# Designing a minibinder around an exposed tyrosine on a PIN domain protein

A tyrosine on one of the target's helices was the landmark of this site, with nonpolar side chains beside it and several basic ones farther along. The target was a PIN domain-containing protein from Clostridia, and the binder had 80 residues. All structures and outcomes here are model predictions, and none was checked by experiment.

Target sequence: MPVRLNVCSMNKKPKVFLDACCWIAAAISPDGGSAKILKLAKAGYIQIVVTKEILIEAHRNIKEDKKNGKKALTRFYCELQTTKIITVDEPTNEEKDCWRSLVAEKDCHVLAGAYKANADFLVSLDKKHILTEKVKKEFPIPVMDTKEFLTEILSNF

Starting binder: KITWEELAEDYDEMVSEFGEQFGLSSEMKEELNQISEAIKAKDKEKAIKLAKEAKEKYNNVFFLYIFLSELLREVEKIEQ

The two are predicted to dock like this:
Amino acid sequence: MPVRLNVCSMNKKPKVFLDACCWIAAAISPDGGSAKILKLAKAGYIQIVVTKEILIEAHRNIKEDKKNGKKALTRFYCELQTTKIITVDEPTNEEKDCWRSLVAEKDCHVLAGAYKANADFLVSLDKKHILTEKVKKEFPIPVMDTKEFLTEILSNF
Amino acid sequence: KITWEELAEDYDEMVSEFGEQFGLSSEMKEELNQISEAIKAKDKEKAIKLAKEAKEKYNNVFFLYIFLSELLREVEKIEQ
């Protein structure tokens, strides 16, 4: 019988705000790190939180990928149906404006969404815009890629 | 840039996938078919109206919400 003694040391399961690029990666690569994060959520170890804007962005990018599009899109819809997700209200323009010093305006919704969700982690694969030293240093929520997150979550359980 | 014919084909194909993979109630199927018919008729105003109504009705069925949100964006971009 599996034992989950170290999980009991946490008061509640971690809330993970998953960036659109992670949803895209999970749809394209079912054995990759992003897909593993969704499996953790299905197994009840973490709670995925997102805005609808994140999911719409992911959908749009998957649909436009002609090489992987239909298979990946079907998988994306399957993940939405089978993964327990909590959506949060879209951040207001004022809430997004708080983050203009850290990221370009088009990316503010990611940071504002994670902040509004009271996420414990923001997970992304966007090295150019989200996973920058400035964001990692100054954003009040830990920001990491999928590999870093998987390593971190195993260390804390 | 998508044409009306391409949009209708993509729409019908995806609705068929939803039926096979998830199952759709008779009511859902009829409502989605009415949207398909509006697209085939190139009736932009009717397609938008029906898609918005379905999106609001099924706002807690995430795959439909996301699918219809993208449909609305595509229809609104088509001239006329």

Initially, the binder's Met14, Phe18, Phe22, Phe63 and Phe67 surrounded that tyrosine, Tyr77. Binder helix 4 also ran past the target's Leu55, Ile56, His59 and Arg60. Each candidate carried one binder swap and was compared with the current lead.

## Helix 4 and the aromatic contacts

E70D was predicted to favor binding strongly. On helix 4, Glu70 had touched the target's His59 and formed a salt bridge with Arg60. The shorter aspartate kept His59 and paired with Lys63 instead, while binder Phe62 reached target Lys52 and binder Ile66 reached target Leu80. A shorter acid may have let the helix settle more snugly. This became the current lead.

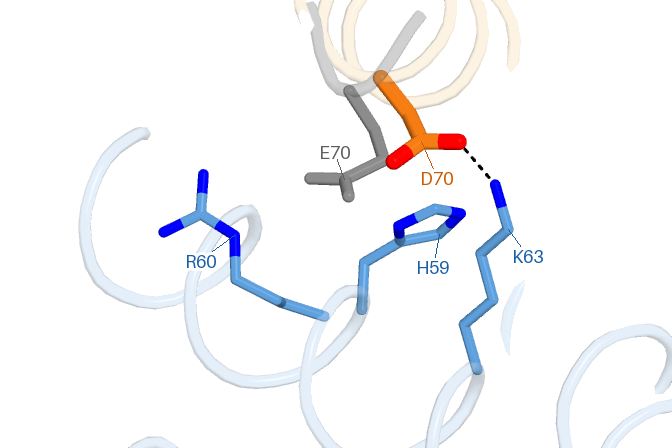
E70D near target His59, Arg60 and Lys63, with the old side chain gray, the new one orange and target residues blue. Each close-up shows one of several predicted models, with close polar atoms joined by dashes; a bond that most other predictions lack is treated as absent in the text.

With F18Y, the target was expected to be held more weakly. The helix 1 ring stayed against target Tyr77 and added a hydrogen bond to Thr74, but binder Phe62 lost Lys52 and Phe67 lost Tyr77. The hydroxyl apparently did not repay the disturbed packing.

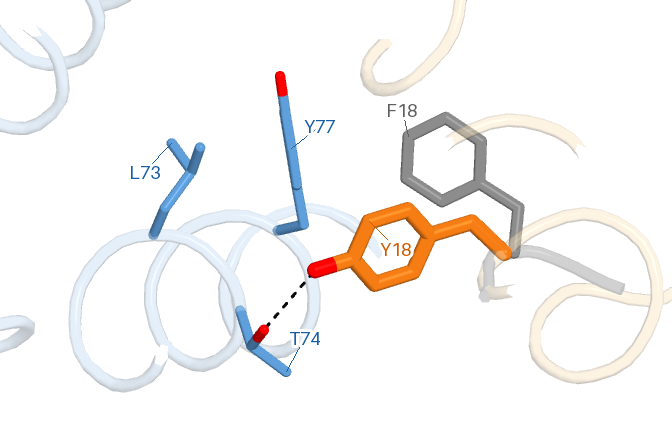
F18Y with target Leu73, Thr74 and Tyr77.

Y65Q sent predicted binding sharply down. Tyr65 on helix 4 had rested against target Lys52, whereas glutamine found no lasting partner. Binder Phe22 and Phe63 also lost Tyr77, and the backbone hydrogen bond from binder Asn59 to Lys52 disappeared, despite gains along helix 1. A broad ring probably suits the lysine's long hydrocarbon stem better than a flexible amide does.

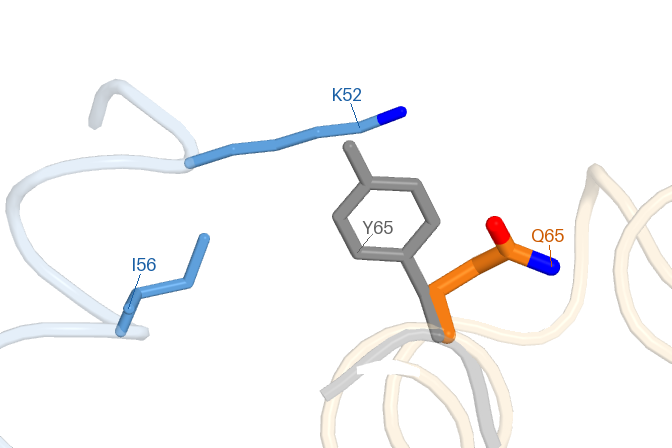
Y65Q beside target Lys52 and Ile56.

Relative to the current lead, F18L made the modelled interaction much weaker. Leucine still touched target Tyr77, but binder Phe62 lost Lys52 and Ile66 lost Leu80. Together with the tyrosine result, this suggested that position 18 needed both a flat ring and a nonpolar tip.

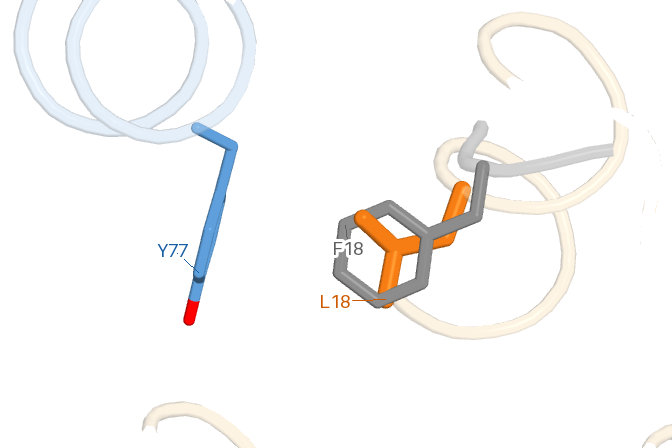
F18L next to target Tyr77.

Following D70W, the complex was predicted to be far less stable. Tryptophan touched the target's His59 and Lys63 but could not form aspartate's salt bridge. Helix 1 gained salt bridges, yet binder Ile66 lost Ile56 and Met14 lost Tyr77. A bulky neutral ring seemed a poor match for this basic patch.

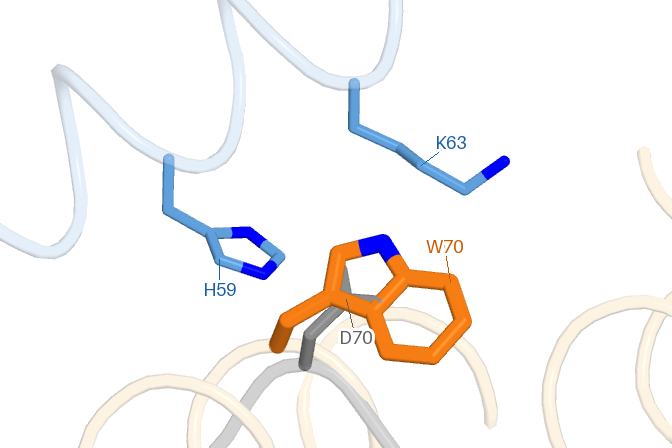
D70W with target His59 and Lys63.

## Behind helix 4 and along helix 1

L71A strongly favored binding in the model. Neither leucine nor alanine at this helix 4 position had a persistent target contact, so the effect was presumably indirect. The binder shifted, and its Asp10 and Glu13 paired with target Lys63, and Glu17 with Lys70. Binder Asn59 and Phe62 lost Lys52, and Phe67 lost Tyr77. Trimming the leucine may have changed how the binder's helices fitted together. The current lead now carried E70D+L71A, with Asp70 paired to target Arg60.

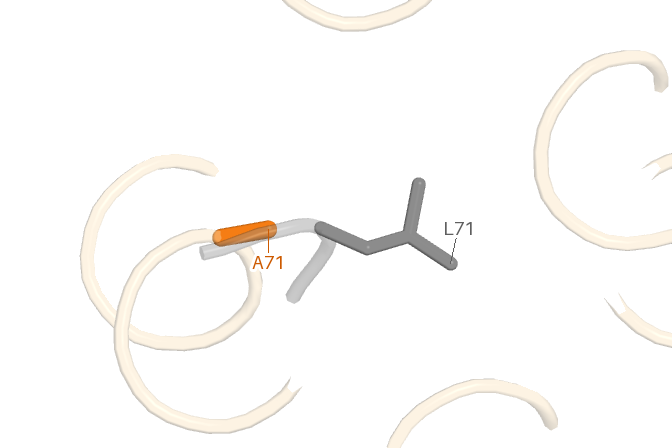
L71A, with no target residue close enough to be drawn.

D10F was expected to loosen the hold on the target. Phenylalanine traded Asp10's salt bridge for contacts with target Lys63 and Leu73. The binder moved, and the bridges from its Glu13 and Glu17 broke too. Added nonpolar surface seemed unable to replace the charge pairing along helix 1.

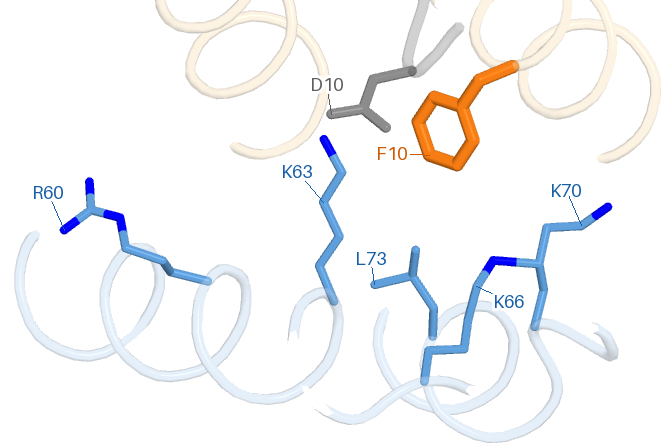
D10F among target Arg60, Lys63, Lys66, Lys70 and Leu73.

## The hydrophobic patch and its charged rim

F63H brought computed binding far below the current lead. Phe63 on helix 4 had nestled among the target's Tyr77, Leu80 and Gln81, and histidine kept only Leu80. Binder Arg73 also came near the like-charged target Arg60. The smaller, more polar ring probably filled this patch poorly.

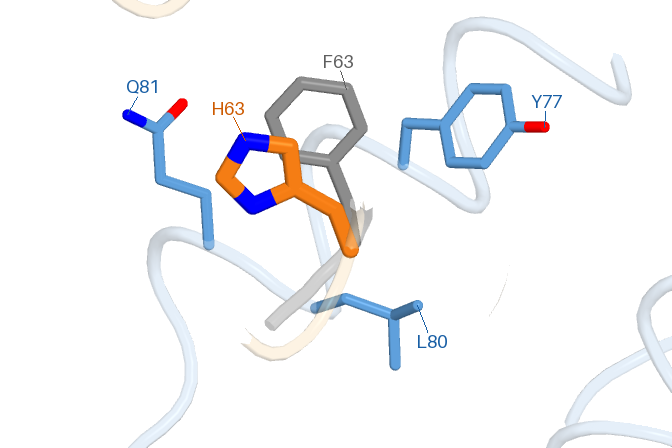
F63H with target Tyr77, Leu80 and Gln81.

R73Y made the predicted interaction much weaker. Arg73 on helix 4 had formed a salt bridge with target Glu53 while lying against Ile56. Tyrosine did neither and leaned on Arg60, which lost its packing with binder Glu74. That glutamate also approached target Glu64, a potentially repulsive pairing. Arginine's long stem and positive tip seemed well matched to adjacent nonpolar and acidic residues.

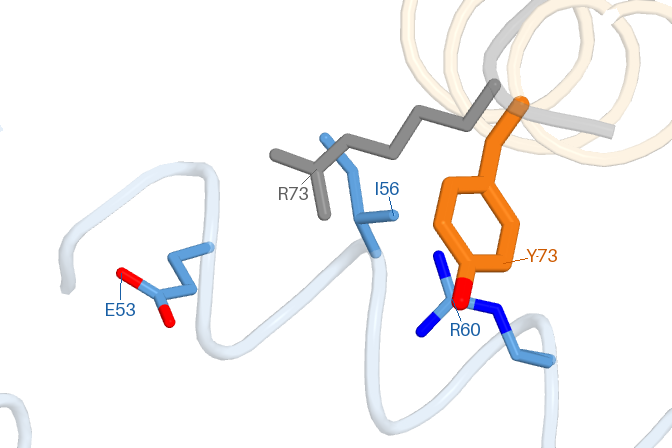
R73Y near target Glu53, Ile56 and Arg60.

After D10K, the modelled complex was less stable. Lysine gave up the bridge to target Lys63 and found no regular partner. The binder shifted, its Glu13 lost Lys63, and its Phe18 lost Leu73 and Thr74. As with phenylalanine, removing the acid appeared to unsettle helix 1.

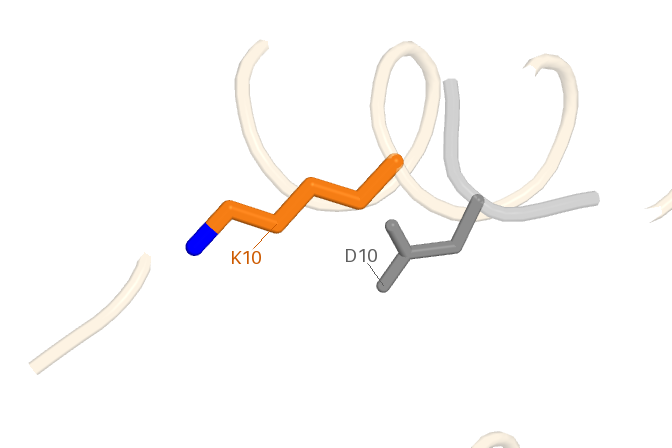
D10K, with the old binder overlaid on the new pose and no target residue near enough to show.

R73V was predicted to disfavor binding. Valine kept neither of arginine's target partners, Glu53 and Ile56, and binder Glu13 lost its bridge to Lys63. The penalty was milder than tyrosine's, perhaps because valine removed useful contacts without intruding on Arg60.

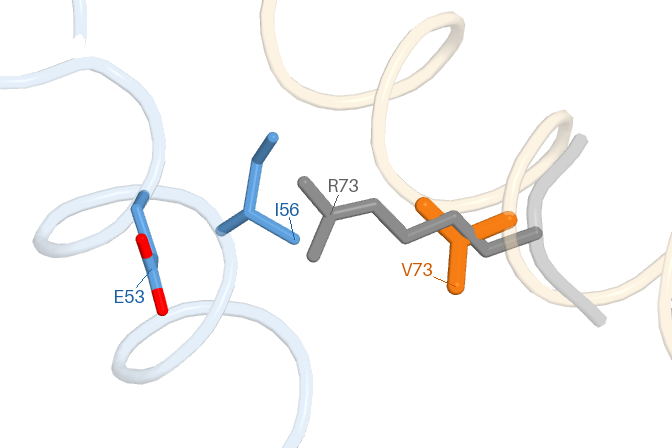
R73V with target Glu53 and Ile56.

With E74D in place, the target was expected to be held far more weakly. Glu74 on helix 4 had paired with target Arg60, while the shorter aspartate paired with Lys63. The binder shifted, and its Asp10, Glu13 and Glu17 lost their bridges to Lys63 or Lys70, although contacts with Lys52 returned. Aspartate may have competed with helix 1 for Lys63. Shortening an acid thus had opposite predicted effects at positions 70 and 74.

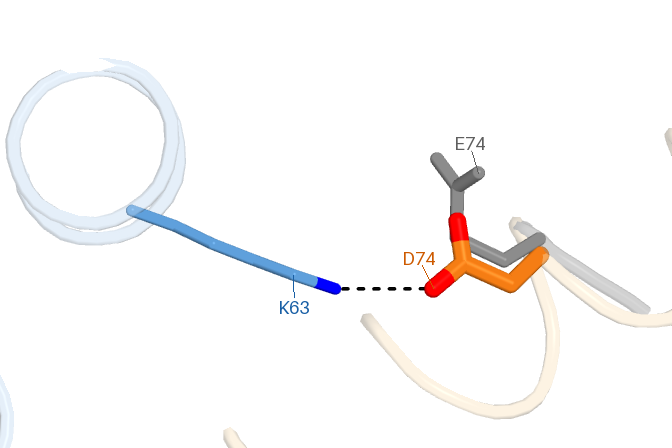
E74D and target Lys63, with the old binder overlaid on the new pose.

F63N drove predicted binding steeply down. Asparagine still touched target Tyr77 and Leu80 and hydrogen-bonded to Gln81, but the binder moved and its Asp10 and Glu13 lost Lys63. A small amide presumably buried much less nonpolar surface than phenylalanine, even with the same neighbors.

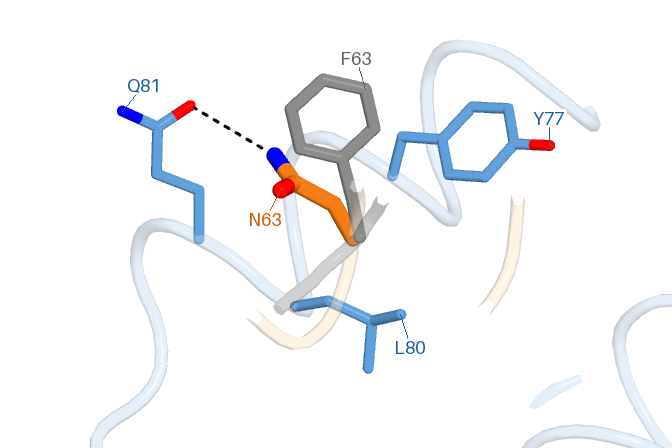
F63N beside target Tyr77, Leu80 and Gln81.

Compared with the current lead, F62Y weakened the computed interaction. Phe62 on helix 4 had lain against the target's Leu55, Leu80, Ile85 and Thr87. Tyrosine kept the leucines and hydrogen-bonded to Thr87 but lost Ile85. Binder Arg73 and Lys77 also drew near target Arg60. As at position 18, a new hydrogen bond did not seem to offset altered packing.

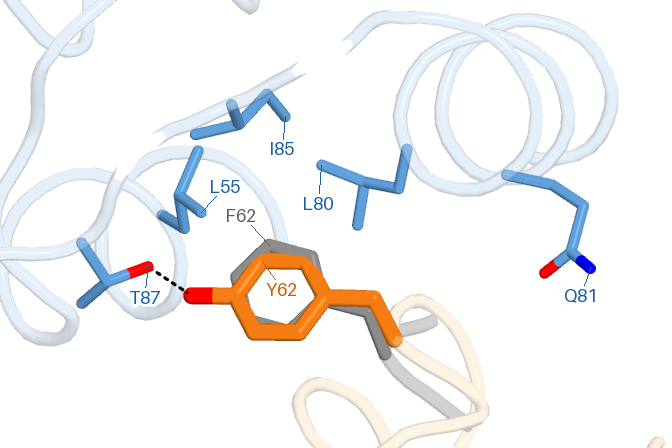
F62Y among target Leu55, Leu80, Gln81, Ile85 and Thr87.

Following F63R, the predicted complex was much less stable. Arginine touched target Leu80 and Gln81 but lost Tyr77, and the binder shifted, breaking the bridges from helix 1 to Lys63. Like histidine and asparagine, it put polar atoms where a nonpolar ring apparently fitted best.

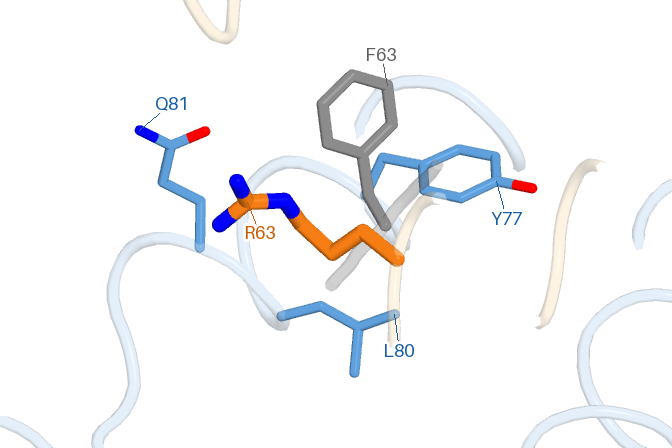
F63R with target Tyr77, Leu80 and Gln81.

D70S disfavored binding in the model. In the current lead, Asp70 touched the target's Ile56, hydrogen-bonded to His59 and paired with Arg60. Serine kept only His59, and binder Ile66 lost Ile56 and His59. Since glutamate and tryptophan had also fared worse than aspartate, this position appeared to need both short length and negative charge.

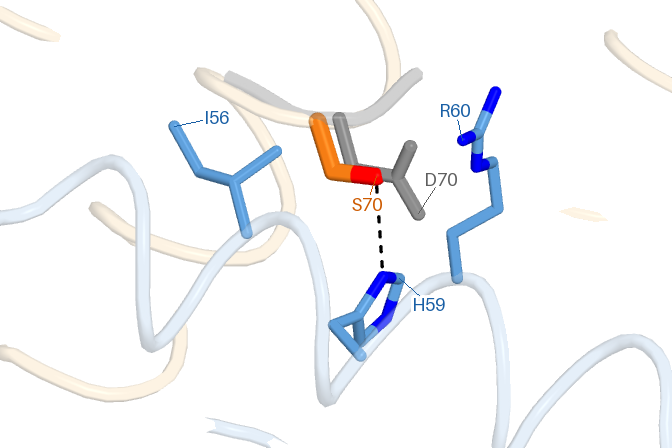
D70S near target Ile56, His59 and Arg60.

## What the predictions favor at this site

The best design was E70D+L71A, with a confidently modelled interface and predicted binding far better than the start.

Final binder: KITWEELAEDYDEMVSEFGEQFGLSSEMKEELNQISEAIKAKDKEKAIKLAKEAKEKYNNVFFLYIFLSDALREVEKIEQ

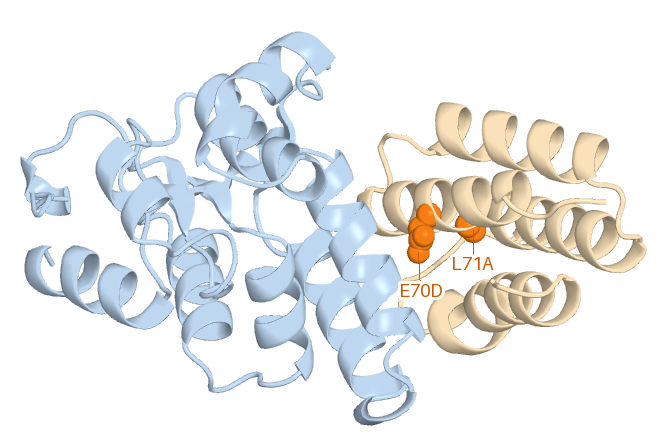
The final complex, with the target pale blue, the binder pale orange and the changed side chains as orange spheres.

The predictions favored phenylalanine at binder positions 18, 62 and 63, covering the target surface around Tyr77, Leu80 and Leu55, and tyrosine at 65 against target Lys52. Binder Met14, Phe22 and Ile66 completed the nonpolar face but were never varied.

Around that face, they favored complementary charges of suitable reach: binder Asp70 and Glu74 toward Arg60, Arg73 toward Glu53, and Asp10 toward Lys63, supported by Glu13 and Glu17 near Lys70. Away from the target, alanine was preferred to leucine at 71.

The swaps to avoid, by these predictions, were polar replacements for the phenylalanines, even ones offering a hydrogen bond, loss of the ring at 18 or 65, loss of the charge at 10, 70 or 73, and a shorter acid at 74.